Student: A tryptophan sits on a strand of this target, a NUDIX family hydrolase, just where an antibody Fv's third heavy-chain loop reaches in. These are the sequences.

Target: MELWDLYNADGIKTGNVIKRGNSIEDGYYHLAVEVWILNSNSQILIQKRSKSKKTLPNMWGMTTGCIVSGEESLEGAIREAKEEIGIDITKDEMKIFRSMTHEDTLWDVYLVKKEYDISKAILQEEEVSDIKWVSTDEIRQLLKEGLFFEYPEIYELLSEIDNNKLNI

Starting Fv: VH: EVQLQQSGAELVRAGSSVKMSCKASGYNITDDDMNWVKQRPGQGLEWIGYIDPEDGKTKYNEKFKGKTTLTVDKSSSTAYMQLRSLTSEDSAVYFCARKVFDFTNSFFAYWGQGTTLTVSS VL: DIQMTQTTSSLSASLGDRVTISCRASQDIFKKLNWYQQKPDGTVSLLIYYASNLESGVPSRFSGSGSGTDYSLTISNLEQEDIATYFCQQGRRNSTTFGGGTKLEIK

Backbone model:
């Protein structure tokens, strides 16, 4: 049973806890993370949802996950990346890009500059079927084809990567 | 294969109570909440409430508070709905449905076949 | 509380037609809109989730679209087996409200 801490709009834990997928009353939020990993060639590490996933099977996207009860945002971001694609990221490598609200969810979007040999990756096969390094233009092509998840911030972030405006 | 098998049709007198069942198979009943939906003849679908099979916590549509009691028996993988103080307005088909949550979204992916309740005066 | 409106309660169309069924929410539901098909025998099944994603086994002639408060279900090339009642359902904040349904018939 996966439990979530509930937060207020300012990102402060309320002390309330719910089961994953239970209704979330107005004024409360759960927390999720999104991890963007960039290499020295300005390529982005993307992952493909397993065909066995109920929602959006075979869809490309970023490493994402919900923060479980008792966990902090940064800790959960590191855990999700390790669990899904086997990458070890340290706290010092993680930089917050944005904290934002979307519907019932607070999102912490992290940026990481890190090399990763994908030929040696250990994927969580029930969640992830593939990973690859891609350019921003390759992501735009996948978006045009409906094969990449359209995150609310996606075009802004791709533009910032193209223009070297990221502080990482 | 996920299946939700509901108990058979009921014919009951006004003023009495009825308890109907929904047996889950093909998954662990504690994985997701069990939801119940009412449909009067020729009418739409109306959400009644859910039960969390792990701890027995319930949430009801306000319209059904006091009318409905949801329970679960984890050992038999069976959810139950009891309706009390029956009137002709309770004559309907009642569905159980498993709500699946995956990635920020939820939906009723699996439905029982429905239990028809007829309340006679 | 979120109200879900399907203004067309009944719709007649010919085999082979393109049919569009509308659903409107009283406030933004962030594409958390699902569609269900109820066959004449009373069985209910998931058709579309998250506004536009087809459930496994659903024919490609079905499609969903929309955002914000306005959503639609489209059937291209209507077939006899598509005769059913179609319900939208919102899931904002993991809550549940169904639309009133649209009954589709062959004329």
């Amino acid at each position: 049973m996966e439990l979530w801490d509930l937060y207020n709009a300012d990102g402060i834990k309320t002390g309330n806890v719910i089961k994953r997928g239970n209704s979330i009353e107005d004024g409360y939020y759960h927390l999720a993370v999104e991890v963007w990993i960039l290499n020295s060639n300005s390529q982005i590490l993307i992952q493909k949802r397993s065909k066995s996933k109920k929602t959006l099977p075979n869809m490309w996207g970023m490493t994402t996950g919900c923060i479980v009860s008792g966990e902090e945002s940064l800790e959960g971001a590191i855990r999700e990346a390790k669990e899904e694609i086997g990458i070890d990221i340290t706290k010092d490598e993680m930089k917050i890009f944005r904290s934002m609200t979307h519907e019932d969810t607070l999102w912490d979007v992290y940026l990481v500059k890190k090399e990763y040999d994908i030929s040696k990756a250990i994927l969580q096969e029930e969640e992830v079927s593939d990973i690859k390094w891609v350019s921003t233009d390759e992501i735009r092509q996948l978006l045009k084809e409906g094969l990449f998840f359209e995150y609310p911030e996606i075009y802004e972030l791709l533009s910032e990567i193209d223009n070297n405006k990221l502080n990482i | 294969e996920v299946q939700l098998q509901q108990s058979g049709a009921e014919l009951v007198r006004a003023g009495s109570s009825v308890k109907m069942s929904c047996k889950a198979s093909g998954y662990n009943i504690t994985d997701d909440d069990m939801n119940w939906v009412k449909q009067r003849p020729g009418q739409g679908l109306e959400w009644i409430g859910y039960i969390d099979p792990e701890d027995g916590k319930t949430k009801y549509n306000e319209k059904f508070k006091g009318k409905t009691t949801l329970t679960v028996d984890k050992s038999s993988s069976t959810a139950y709905m009891q309706l009390r103080s029956l009137t002709s307005e309770d004559s309907a088909v009642y569905f159980c449905a498993r709500k699946v949550f995956d990635f920020t979204n939820s939906f009723f992916a699996y439905w029982g076949q429905g239990t028809t309740l007829t309340v006679s005066s | 509380d979120i109200q879900m409106t399907q203004t067309t309660s009944s719709l007649s169309a010919s085999l082979g037609d393109r049919v569009t069924i509308s659903c409107r929410a009283s406030q933004d539901i962030f594409k958390k809109l699902n569609w269900y098909q109820q066959k004449p025998d009373g069985t209910v099944s998931l058709l579309i989730y998250y506004a536009s994603n087809l459930e496994s086994g659903v024919p490609s002639r079905f499609s969903g679209s929309g955002s914000g408060t306005d959503y639609s279900l489209t059937i291209s090339n209507l077939e006899q087996e598509d005769i059913a009642t179609y319900f939208c359902q919102q899931g904002r904040r993991n809550s549940t409200t169904f639309g009133g349904g649209t009954k589709l018939e062959i004329k």

Tutor: That tryptophan is W107. Target residues carry no prefix, H: and L: mark the binder's heavy and light chains, and numbering runs sequentially along each chain. Every structure and every effect on binding here is computed, not measured. Each candidate is compared with the template, the best design so far.

Student: H:D32, in CDR-H1, has no lasting contact with the target. Should I prioritize H:D32->R when choosing what to make?

Tutor: No, predicted binding falls sharply, and the complex can no longer be modelled reliably. The contacts don't explain this. Possibly a positive charge is unwelcome near the target's K19 and R20.

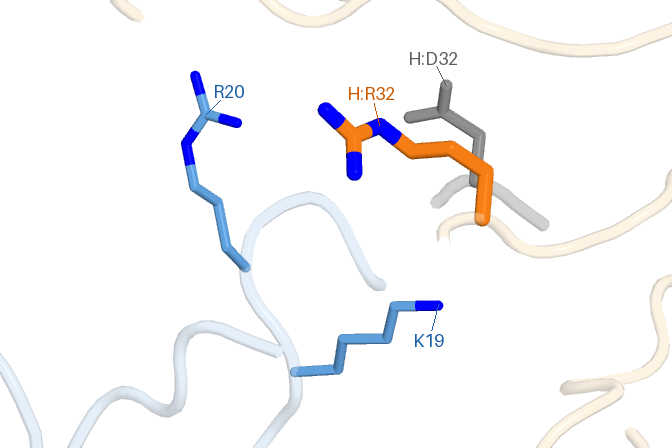
H:D32->R is overlaid on the template's pose near K19 and R20, with the old side chain gray, the new one orange and target residues blue. The close-ups each come from a single predicted structure, whose polar contacts are dashed; only those that persist from model to model count as bonds in the text.

Student: The next candidate combines H:T104->N, H:F107->G, L:F30->W and L:S95->P. H:T104 rests on W107, H:F107 on K54, and L:F30 on H102 and E103, while L:S95 just grazes S23. Would you expect these edits to loosen the hold?

Tutor: Yes, the predicted hold loosens greatly, and no dependable binding arrangement emerges. Glycine removes a ring, tryptophan adds bulk and proline constrains the backbone, but no single edit can be blamed.

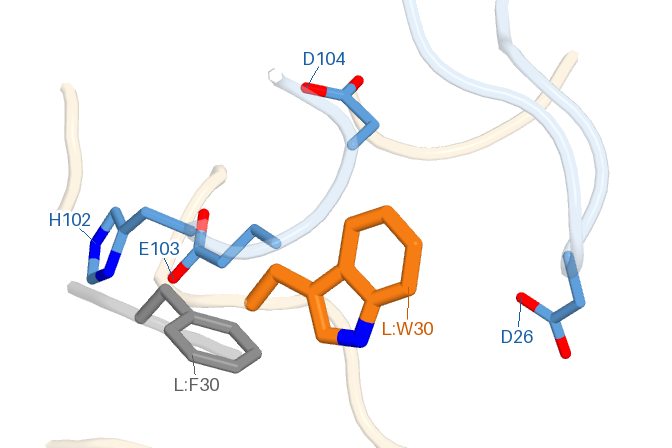
L:F30->W is shown with the target's D26, H102, E103 and D104.

Student: L:Y49, a framework residue, hydrogen-bonds to K54's backbone and lies against T55. In what direction, if any, would L:Y49->L move binding?

Tutor: Downward, by prediction. Leucine touches K54 but has no hydroxyl for the hydrogen bond. Elsewhere, H:K59 loses its bond to S23, and L:K32 loses its packing against E103 and its salt bridge to D104. Tyrosine's reach and polar tip probably help seat the Fv.

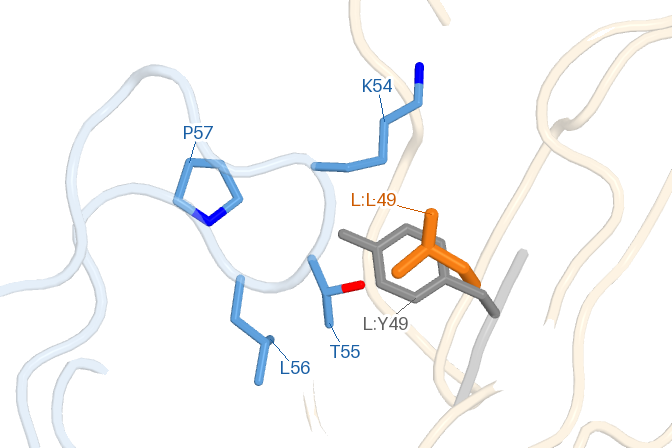
L:Y49->L is shown beside the target's K54, T55, L56 and P57.

Student: H:D102, in CDR-H3, forms salt bridges with R49 and K53, hydrogen-bonds to the K54 and T55 backbone, and nestles against T55. In deciding what to keep, should I expect H:D102->P to bind worse than the template?

Tutor: Yes, far worse in the prediction, with no trustworthy placement on the target. Proline removes the negative charge facing those basic residues and restricts the loop's backbone. Either change could be costly.

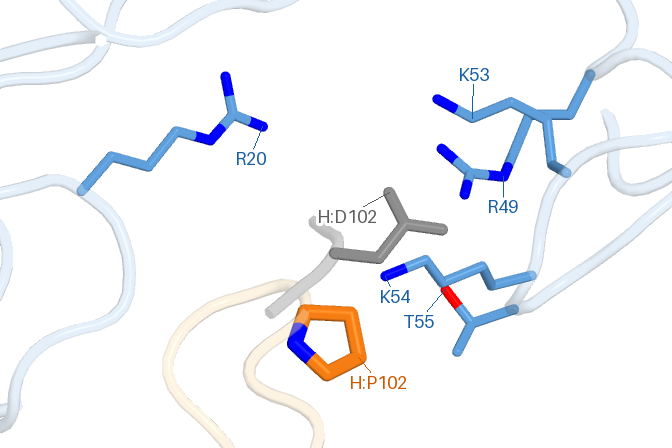
H:D102->P is shown with the target's R20, R49, K53, K54 and T55.

Student: Back to H:T104, which touches only W107. Is binding gained or reduced with H:T104->F?

Tutor: Gained, according to the model, and this becomes the template. Phenylalanine keeps W107 and also reaches H30, A32 and C66, while H:Y110 now meets K54. The ring likely fills a largely nonpolar pocket among the strands that threonine is too small to occupy.

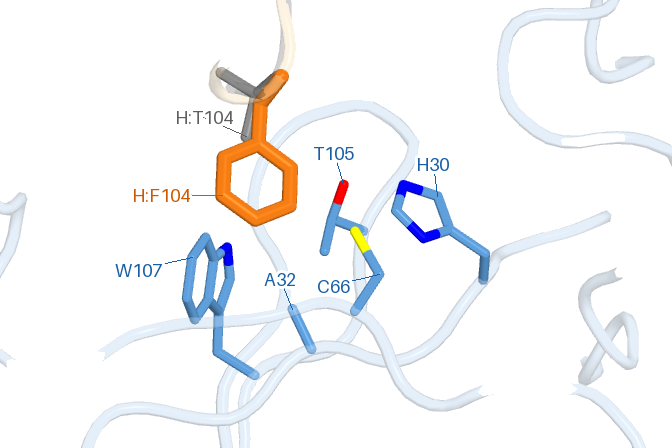
H:T104->F is shown among the target's H30, A32, C66, T105 and W107.

Student: L:R93, in CDR-L3, makes a salt bridge with D26, hydrogen-bonds to the backbone of I24, E25 and Y28, and bonds to E103 through its own backbone. It also lies along D104. How does L:R93->K affect the thermodynamic favourability of binding?

Tutor: The computed favourability drops steeply. Lysine only brushes S23, I24 and D26. Its neighbour L:N94 rearranges its hydrogen bonds, and H:K59 releases S23. Charge alone is evidently insufficient. Arginine's flat guanidinium group can donate hydrogen bonds across a broad edge, which probably suits this loop's backbone carbonyls.

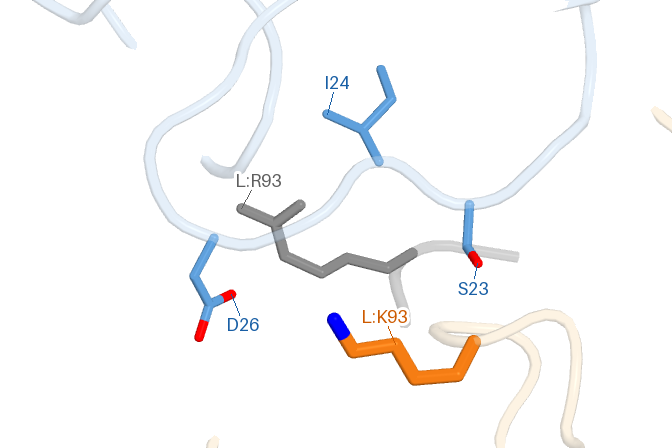
L:R93->K is shown near S23, I24 and D26, with the old binder overlaid on the new pose.

Student: In this template, H:D102 still pairs with R49 and K53 and hydrogen-bonds to T55. Should I prioritize H:D102->R?

Tutor: No, expected binding falls heavily, and the model finds no convincing complex. Arginine would put a positive charge among positive charges. Both it and proline remove the carboxylate, which suggests that this group anchors the loop.

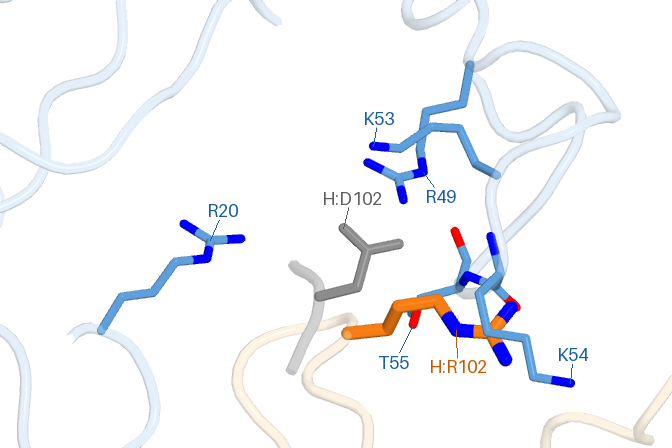
H:D102->R is overlaid on the template's pose near R20, R49, K53, K54 and T55.

Student: H:N105, also in CDR-H3, makes no consistent contact. Would you expect H:N105->I to loosen the hold?

Tutor: No, it is predicted to tighten it, so the edit joins the template. Isoleucine settles against T55 and L56, and H:D102 gains a salt bridge with R20. A branched hydrocarbon plausibly covers that nonpolar patch better than a polar amide does.

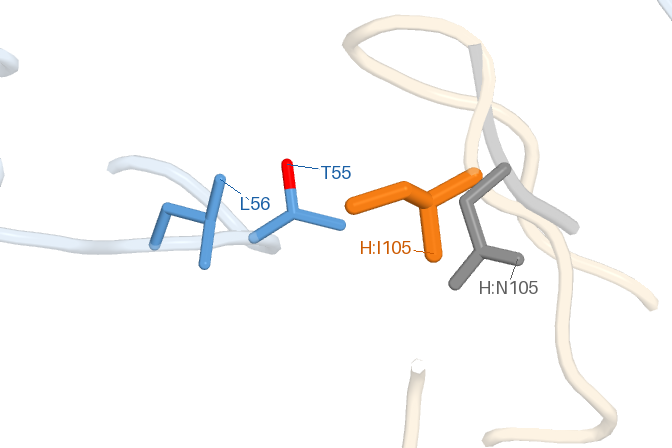
H:N105->I is shown beside the target's T55 and L56.

Student: Now take H:K57->D, H:F103->M, H:F107->Y and L:F30->Y together. H:K57 has no regular partner, and H:F103 contacts R49, L56, F149 and Y151. H:F107 now rests on T55, and L:F30 on H102 and E103. Which way, if any, does binding move?

Tutor: Upward in the prediction, and all four edits enter the template. H:D57 forms a salt bridge with K19, and H:Y107 adds a hydrogen bond to T55. H:M103 keeps R49, L56 and F149 but not Y151, while L:Y30 keeps the same partners.

Elsewhere, L:R93 and L:N94 gain packing against E103 and N22 respectively, but H:D33's bond to N22 and L:K32's bridge to D104 disappear. The new polar contacts could explain the improvement, though this candidate cannot separate the edits.

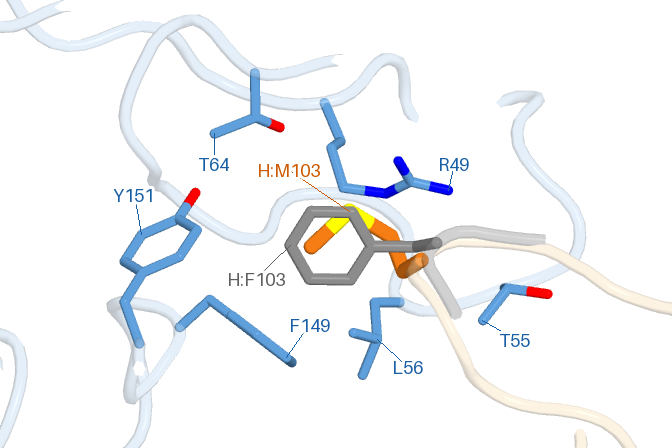
H:F103->M is shown with the target's R49, T55, L56, T64, F149 and Y151.

Student: H:E54, in CDR-H2, leans on M1. Should H:E54->L bind worse than the template?

Tutor: No, it should bind about the same by prediction, so the template stands. Leucine also leans on M1. This contact at the target's terminus seems to care little about charge.

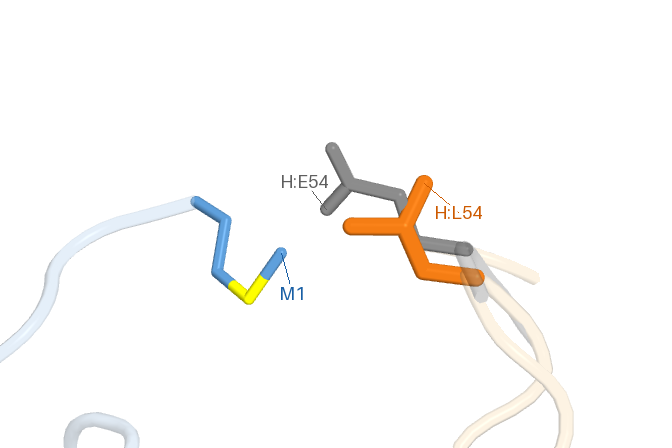
H:E54->L is shown next to the target's M1.

Student: H:Y50 hydrogen-bonds to N22. Is binding gained or reduced with H:Y50->N?

Tutor: Neither; modelled binding is about unchanged, and we keep tyrosine. Asparagine makes no persistent contact, and the H:K59 bond to S23 and the H:D102 bridge to R20 also go. These links appear dispensable here.

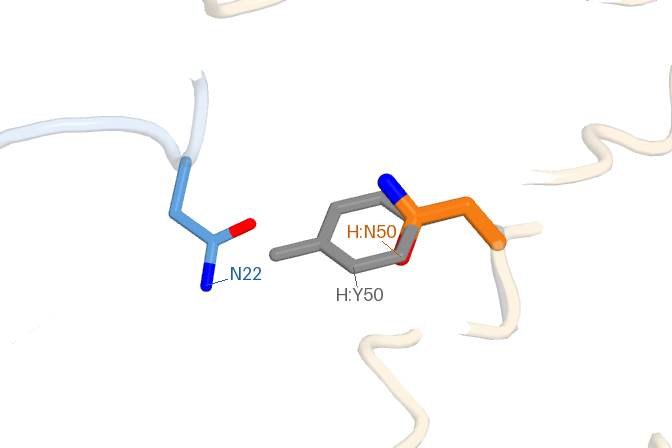
H:Y50->N is shown near the target's N22.

Student: H:Y50->F keeps the ring but removes the hydroxyl available to N22. How is the favourability of binding affected?

Tutor: The computed favourability is essentially unaffected, and so is the template. Phenylalanine only skims N22. Taken with the asparagine result, this suggests that neither ring nor hydroxyl contributes much.

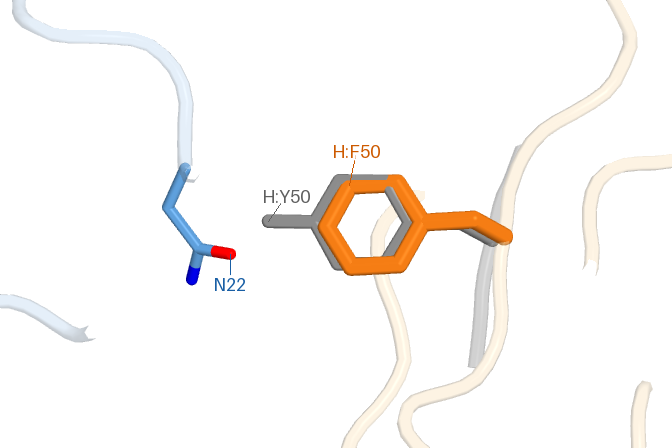
H:Y50->F is shown near the target's N22.

Student: H:F104 sits against H30, A32, C66 and W107. Should I prioritize H:F104->W?

Tutor: There is no particular reason to; predicted binding is about level, and phenylalanine stays. Tryptophan keeps those contacts and adds a hydrogen bond to H30, while H:F101 loses its backbone bond to R20. The pocket seems to accept either ring, with no net reward for the larger one.

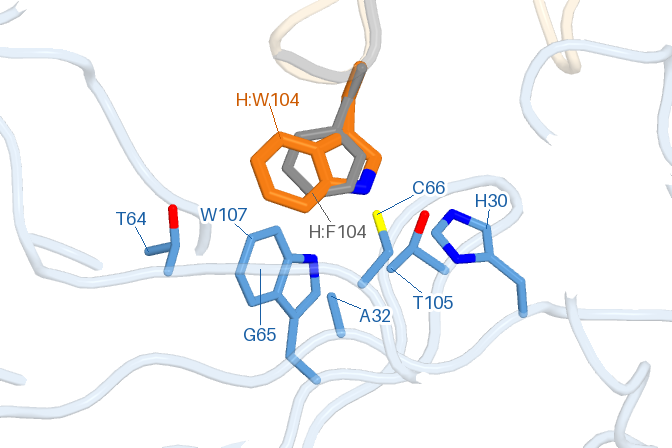
H:F104->W is shown among the target's H30, A32, T64, G65, C66, T105 and W107.

Student: H:M103 touches R49, L56 and F149. Would returning to the original residue, H:M103->F, loosen the hold?

Tutor: No, the predicted hold is much the same, and methionine remains. Phenylalanine keeps those partners and regains Y151. Either hydrophobic side chain seems adequate, so the earlier combined gain probably comes from among the other three edits.

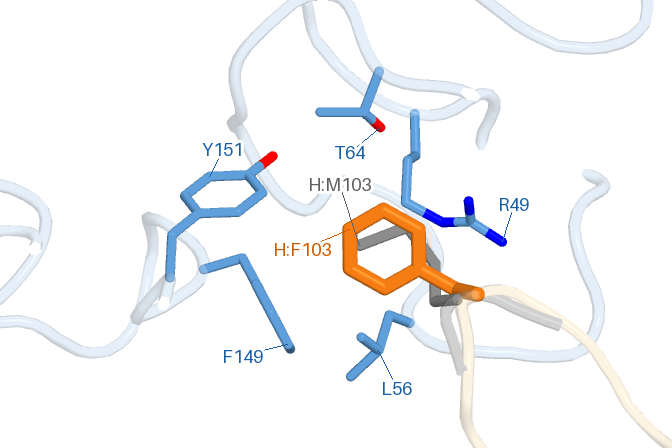
H:M103->F is shown with the target's R49, L56, T64, F149 and Y151.

Student: Which design is best overall?

Tutor: The current template, carrying H:K57->D, H:F103->M, H:T104->F, H:N105->I, H:F107->Y and L:F30->Y. It is predicted to bind far better than the starting Fv, with a confidently modelled interface.

Final Fv: VH: EVQLQQSGAELVRAGSSVKMSCKASGYNITDDDMNWVKQRPGQGLEWIGYIDPEDGDTKYNEKFKGKTTLTVDKSSSTAYMQLRSLTSEDSAVYFCARKVFDMFISYFAYWGQGTTLTVSS VL: DIQMTQTTSSLSASLGDRVTISCRASQDIYKKLNWYQQKPDGTVSLLIYYASNLESGVPSRFSGSGSGTDYSLTISNLEQEDIATYFCQQGRRNSTTFGGGTKLEIK

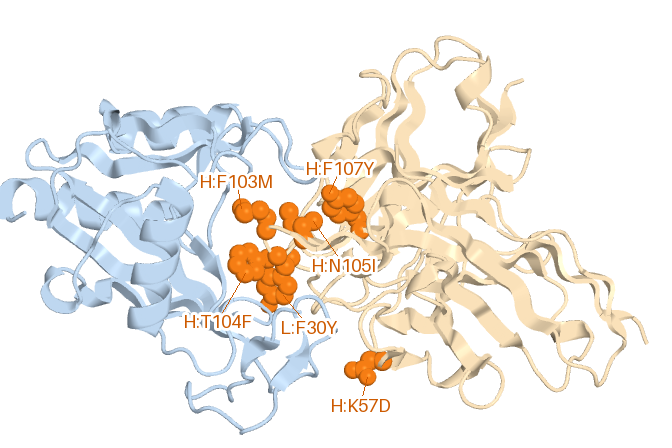
The whole final complex shows the target in pale blue and the binder in pale orange, with side chains that differ from the start as orange spheres.

Student: What does this target want from a binder?

Tutor: The predictions favor polar anchors together with well-fitted hydrophobic side chains. Keep aspartate at H:102 facing R49 and K53, arginine at L:93 against the loop from I24 to Y28, and tyrosine at L:49 beside T55 and L56. Give H:104 an aromatic ring for the pocket by W107, H:105 a nonpolar side chain such as isoleucine against L56, and H:103 either methionine or phenylalanine.

Aspartate at H:57 near K19 and tyrosines at H:107 and L:30 are favored only as a group. H:50 and H:54 tolerate the replacements tried. The predictions argue against arginine at H:32, proline or arginine at H:102, leucine at L:49, and treating lysine as a stand-in for arginine at L:93.